Designing a nanobody against a Rhodococcus anti-sigma factor antagonist

The target is an anti-sigma factor antagonist from an unclassified Rhodococcus.

Target sequence: MNRNHDTRSVEVTTARDGSVLIVSVRGDLDLDSTPMLTAALDRALSQTMPSAVIVDLTEVAFLSSTGMTALIDTHRRIGALAVVSNGPATTRPLMLVGLDEMLSLHADLDTALAAVSS

Starting nanobody, numbered sequentially along the chain: QVQLVESGGGLVQAGGSLRLSCAVSGRTDDILLMGWFRQAPGKEREFVATIKTYIDKTLYADSVKGRFTISRDTAKNMVFLQMNSLKIEDTALYYCAVSKAISAGGRFRVSTVDYWGQGTQVTVSS

A model of the two together, with the target as the first chain:
Amino acid sequence: MNRNHDTRSVEVTTARDGSVLIVSVRGDLDLDSTPMLTAALDRALSQTMPSAVIVDLTEVAFLSSTGMTALIDTHRRIGALAVVSNGPATTRPLMLVGLDEMLSLHADLDTALAAVSS
Amino acid sequence: QVQLVESGGGLVQAGGSLRLSCAVSGRTDDILLMGWFRQAPGKEREFVATIKTYIDKTLYADSVKGRFTISRDTAKNMVFLQMNSLKIEDTALYYCAVSKAISAGGRFRVSTVDYWGQGTQVTVSS
Repeated sequence: MNRNHDTRSVEVTTARDGSVLIVSVRGDLDLDSTPMLTAALDRALSQTMPSAVIVDLTEVAFLSSTGMTALIDTHRRIGALAVVSNGPATTRPLMLVGLDEMLSLHADLDTALAAVSS
Repeated sequence: QVQLVESGGGLVQAGGSLRLSCAVSGRTDDILLMGWFRQAPGKEREFVATIKTYIDKTLYADSVKGRFTISRDTAKNMVFLQMNSLKIEDTALYYCAVSKAISAGGRFRVSTVDYWGQGTQVTVSS
């Protein structure tokens, strides 16, 4: 039978731009998939501590409360978290819960990079 | 590219009202904040009011709370500032502004504005 759960609906990639860690997410961030994000963050942060982290959500189709909790936990851990979000699937929930006021929120990656690199 | 054109400024007596309009043209789907700043002669540009575009939540400078109301017409890409109970100290050049970012703390700062209008003058006389 169709096992949409089993096909893994999220991809997480990391890259560095100087001392900035960029974490790009594609797909859904829900209870089942958010551990992929937290594992990628834990691995990257255990290597060299970045000066800032950017989590790019522009390819995220659904952002759950579990996904938002992971962003809160990342912010508390490093203090310099920026989020890239430019669609109703991610920007609306972030604004409704007030996370846009806790986190630095940007519509595109270039704006986020400029903000964290100064 | 985004262009902003303000209108509705003018001369008004203290206690009076004015409504400012801002026509926003260009691509707006990545704009997170729209709002108003003002600059009195010899002063730095200061925040007046903002609206978060995805949820229509409004924030105001303390000096204008209860007197000014920001609103928008999404279908027409218009932003408005209704100014009531105007005071002499409200005299300033009023700027429409938009941003693709929200700073930590939720403030709409001059440094985060991506596009400015040319401004419309509001002069309040006694």

Every structure and binding outcome described here is computed rather than measured.

Trial 1. Is I55S good or bad for binding?

Prediction: Very bad. In the starting design, Ile55 in the binder's CDR2 loop rests against Met95 and Leu96 on a target helix. With serine there, the nanobody cannot be placed reliably on the target. A small polar side chain probably leaves this greasy patch uncovered. The starting design remains the incumbent, the best design so far.

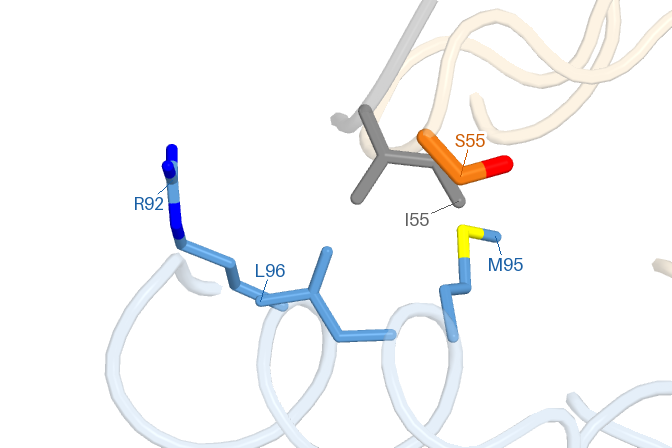
I55S beside target Arg92, Met95 and Leu96, with the old side chain in gray, the new one in orange and target residues in blue. Only one of the repeated predictions is pictured each time, with dashes for its possible hydrogen bonds; some don't hold up in repeat predictions, and the text doesn't count them.

Trial 2. Would ordering K100R give me a better binder than I have now?

Prediction: No, an equivalent one. The binder's Lys100, in CDR3, forms a backbone hydrogen bond with target Ala107 and a salt bridge with target Asp108. Arginine keeps the hydrogen bond and loses the salt bridge, while both it and binder Asp30 settle against Ala107. These changes may roughly cancel, and the incumbent keeps lysine.

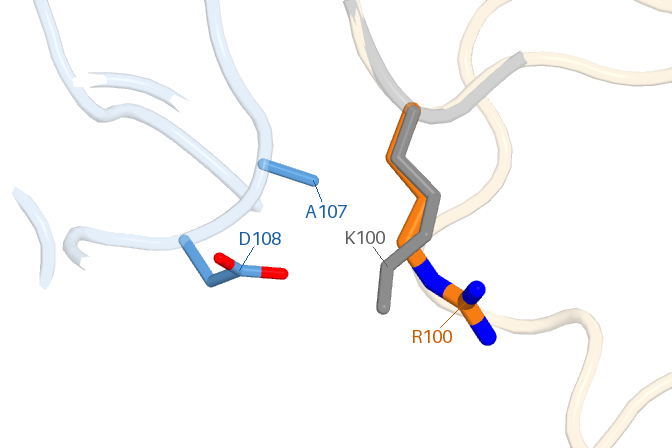
K100R with target Ala107 and Asp108.

Trial 3. Does A104P retain, exceed or fall short of the incumbent's binding?

Prediction: It exceeds it. Ala104 in the binder's CDR3 only grazes the target from Glu101 to Ser104, whereas proline sits against Ser104, a strand residue. Proline also restricts the backbone, so it may help hold the loop in a shape that suits this surface. A104P joins the incumbent.

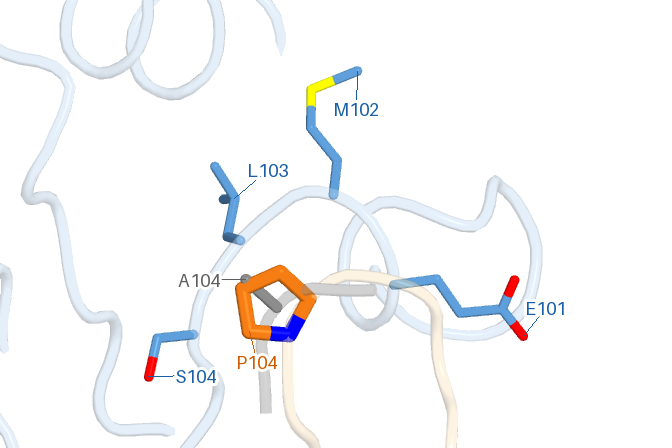
A104P with target Glu101, Met102, Leu103 and Ser104.

Trial 4. Does G105A gain or lose affinity compared with the incumbent?

Prediction: It loses affinity. Gly105 in the binder's CDR3 makes a backbone hydrogen bond with target Glu101, and so does alanine, so the contacts do not explain the loss. Perhaps the loop needs a backbone conformation that comes more easily to glycine. Gly105 stays.

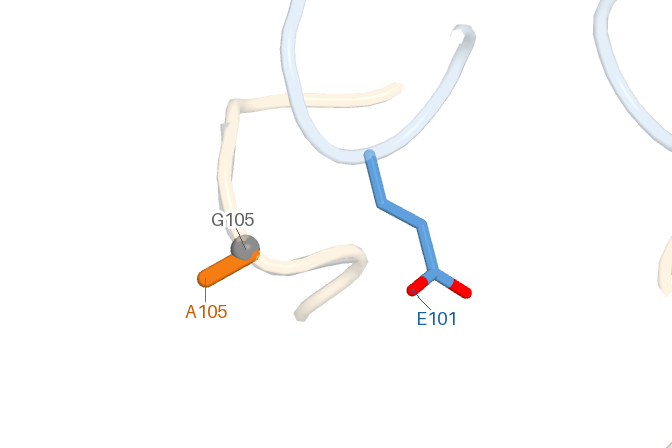
G105A with target Glu101.

Trial 5. Is binding lost with P104V?

Prediction: Yes, binding declines. Valine gives up the binder proline's contact with target Ser104 and merely skims that stretch, as alanine did. This suggests that the shape or stiffness of the ring matters more than hydrophobic bulk. The incumbent keeps Pro104.

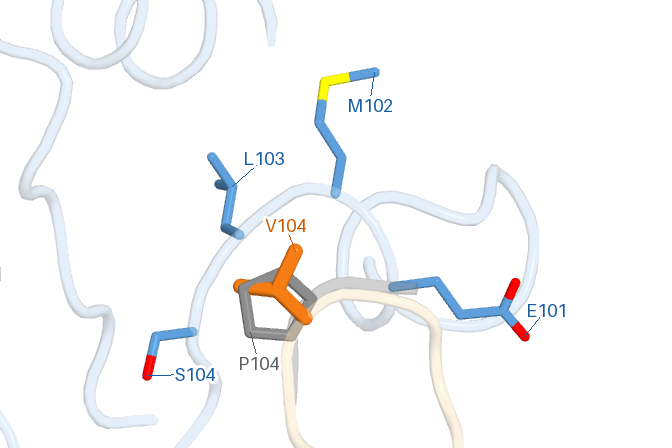
P104V with target Glu101, Met102, Leu103 and Ser104.

Trial 6. Is Y54S affinity-enhancing, affinity-reducing or affinity-neutral?

Prediction: Affinity-reducing. Tyr54 in the binder's CDR2 spans a target loop and helix, hydrogen bonding to the backbone of Asn86 and lying against Gly87, Pro88, Thr91 and Met95. Serine keeps only the Met95 contact and the hydrogen bond from its own backbone to target Arg92. It has a hydroxyl too, but apparently lacks the reach and broad face of the ring. Tyr54 stays.

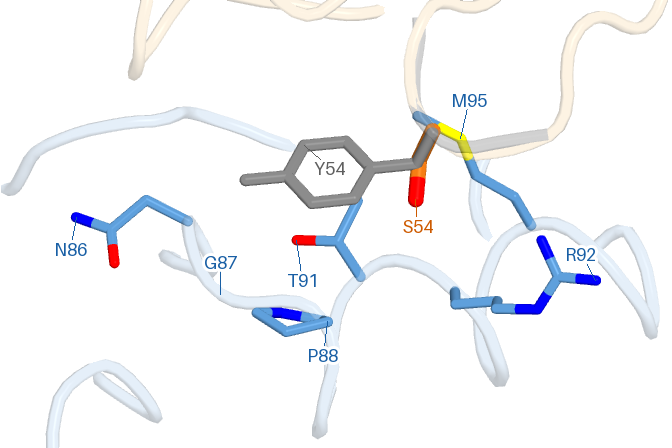
Y54S with target Asn86, Gly87, Pro88, Thr91, Arg92 and Met95.

Trial 7. Is D30S good or bad for binding?

Prediction: Good. Asp30 in the binder's CDR1 puts a negative charge near another on target Asp108. Serine is neutral and hardly reaches target Ala107, so the benefit probably comes from relieving repulsion. A mutation can improve a design without adding a substantial contact. D30S is carried forward alongside A104P.

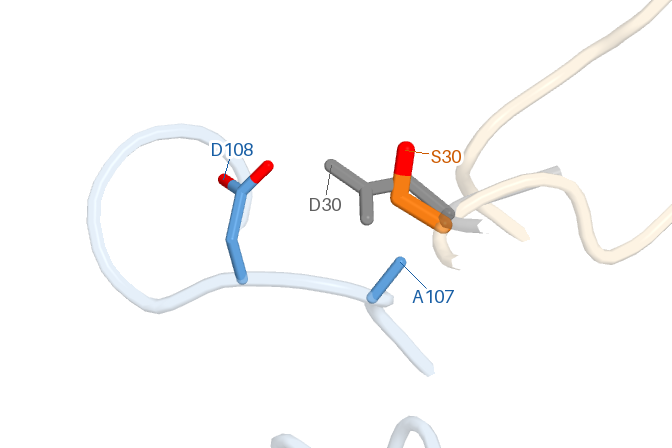
D30S with target Ala107 and Asp108.

Trial 8. Would ordering Y54A/P104L give me a better binder than the incumbent?

Prediction: No, a much worse one. Like serine, alanine at binder position 54 holds on to target Arg92 and Met95 but loses Asn86, Gly87, Pro88 and Thr91. Leucine at binder position 104 leans on target Leu103 instead of Ser104. Earlier trials make both mutations plausible contributors, but their shares cannot be separated. Neither is kept.

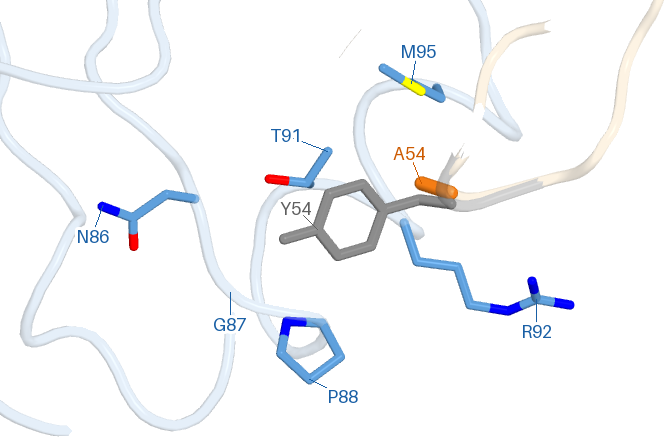
Y54A with target Asn86, Gly87, Pro88, Thr91, Arg92 and Met95.

Trial 9. Does L32Y match, exceed or fall short of the incumbent's binding?

Prediction: It falls far short. Leu32 in the binder's CDR1 nestles among target Met95, Leu105, His106 and Ala107. Tyrosine trades the Met95 contact for Thr91 and adds hydrogen bonds to the target backbone at Ser85 and His106. Those contacts alone do not explain so large a drop. The bigger, more polar side chain may fit poorly in a space that suits leucine. Leu32 stays.

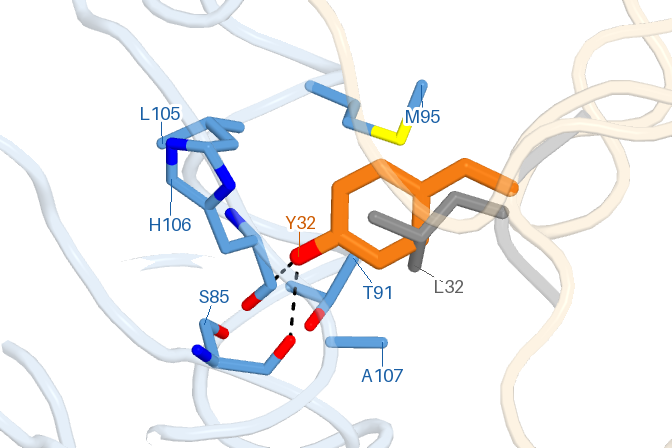
L32Y with target Ser85, Thr91, Met95, Leu105, His106 and Ala107.

Trial 10. Does I102F gain or lose affinity for the target?

Prediction: It loses a great deal. Ile102 in the binder's CDR3 touches target Asp100 and Leu105, and its backbone hydrogen bonds to that of Leu105, in a strand. With phenylalanine, no dependable model of the complex emerges. The ring may be too bulky to let the backbones meet. The incumbent is unchanged.

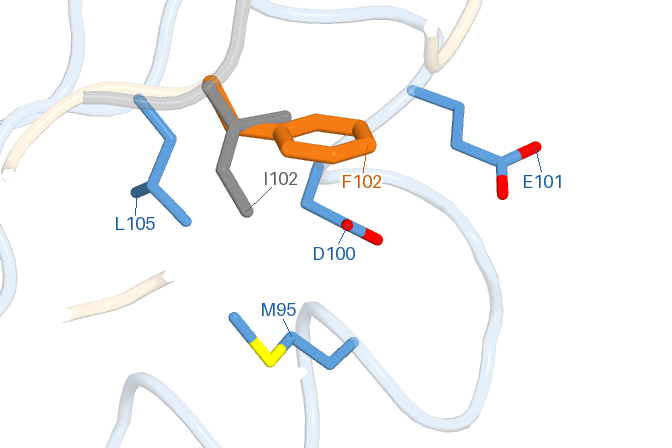
I102F with target Met95, Asp100, Glu101 and Leu105.

Trial 11. Is binding lost with D29W/S103F?

Prediction: No, it is gained. In the binder's CDR1, Asp29 only brushes target Asn86, while tryptophan lies against it. In CDR3, Ser103 scarcely reaches target Asp100 and Glu101, while phenylalanine meets target His106. Binder Pro104 also picks up a contact with target Leu103. The large rings plausibly cover surface that the smaller residues left unused, though neither mutation is tested alone. Both enter the incumbent.

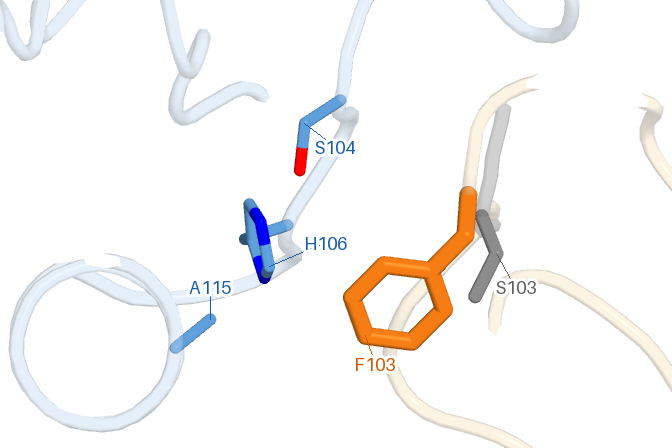
S103F with target Ser104, His106 and Ala115.

Trial 12. Does I55L count as affinity-enhancing, affinity-reducing or affinity-neutral?

Prediction: Affinity-reducing. The binder's Ile55 now contacts target Arg92, Met95 and Leu96, and leucine does the same. The differences lie nearby, where binder Leu32 loses target Met95 and binder Tyr54 no longer presses against target Arg92. Moving the branch in the side chain seems enough to disturb how its neighbours sit. Ile55 stays.

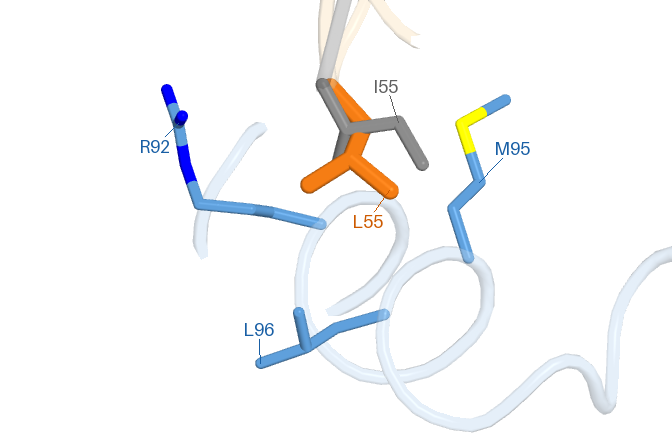
I55L with target Arg92, Met95 and Leu96.

Trial 13. Is I55W/K100W good or bad for binding?

Prediction: Very bad. The pair replaces the binder's isoleucine on the target helix and the lysine that pairs with target Asp108. The resulting complex is too uncertain to read contacts from. Tryptophan might crowd the helix at the first position and cannot form a salt bridge at the second, but neither effect is isolated. Both mutations are dropped.

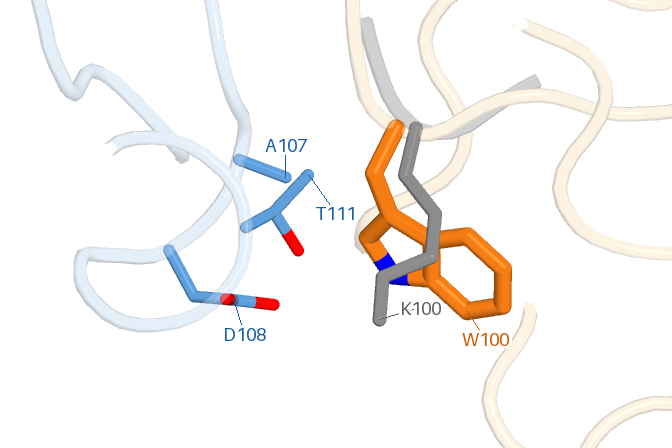
K100W with target Ala107, Asp108 and Thr111.

Trial 14. Would I get a better binder by ordering I55K/F103L?

Prediction: No, a far worse one. In the incumbent, Ile55 covers target Arg92, Met95 and Leu96, and Phe103 meets target His106. The variant has no trustworthy placement. Lysine would bring a positive charge to a hydrophobic patch beside an arginine, and leucine would remove the ring next to His106. Either or both could be responsible, and neither is kept.

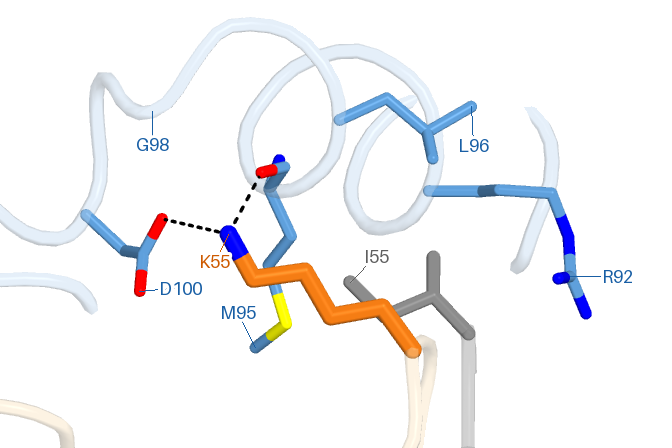
I55K with target Arg92, Met95, Leu96, Gly98 and Asp100.

Trial 15. Does A101V retain, exceed or fall short of the incumbent's binding?

Prediction: It falls short. Ala101 in the binder's CDR3 sits against target His106, and valine does too, so the contacts offer no explanation. A branched side chain may be awkward between binder Lys100 and Ile102, which both hydrogen bond to the target backbone. Ala101 stays.

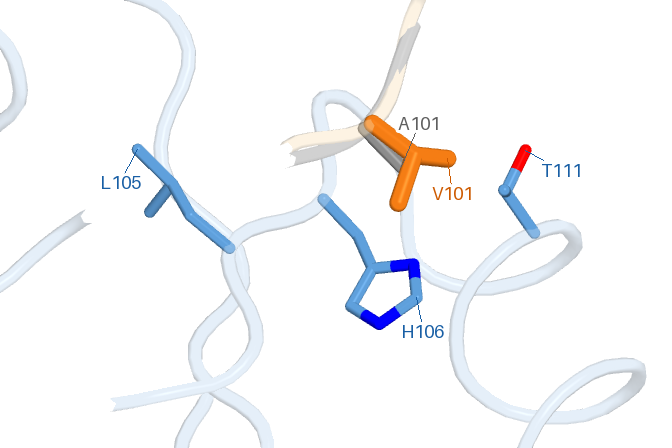
A101V with target Leu105, His106 and Thr111.

The best design overall is D29W/D30S/S103F/A104P. It is predicted to bind far better than the starting nanobody, and its interface is modelled with confidence.

Final sequence: QVQLVESGGGLVQAGGSLRLSCAVSGRTWSILLMGWFRQAPGKEREFVATIKTYIDKTLYADSVKGRFTISRDTAKNMVFLQMNSLKIEDTALYYCAVSKAIFPGGRFRVSTVDYWGQGTQVTVSS

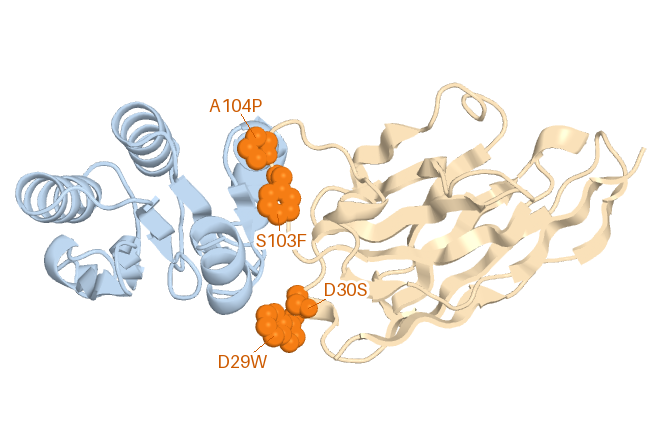
The final complex, with the target in pale blue, the binder in pale orange and the side chains that differ from the start as orange spheres.

On the target helix bearing Met95 and Leu96, and the surface beside it, the predictions favor closely fitted, largely hydrophobic side chains. The binder does best with leucine at 32, isoleucine at 55 and a tyrosine at 54 that reaches the target loop from Asn86 to Pro88. Binder Lys52 adds salt bridges to target Asp100 and Glu101, although no trial tests its importance.

Along the target stretch from Glu101 to Ala107, the predictions favor a CDR3 that makes backbone hydrogen bonds through binder positions 100, 102 and 105. Among the residues tried, that means lysine or arginine at 100, a small alanine at 101, isoleucine at 102, proline at 104 and glycine at 105. Aromatic residues at binder positions 29 and 103 are favored as a pair, as is a neutral serine at 30.

The predictions argue against a negative charge near target Asp108, against shrinking binder Tyr54 and against replacing binder Ile55, even with leucine. They also disfavor extra bulk at binder positions 32, 101, 102 and 105. Large rings are predicted to help only where the original side chains made little contact with the target.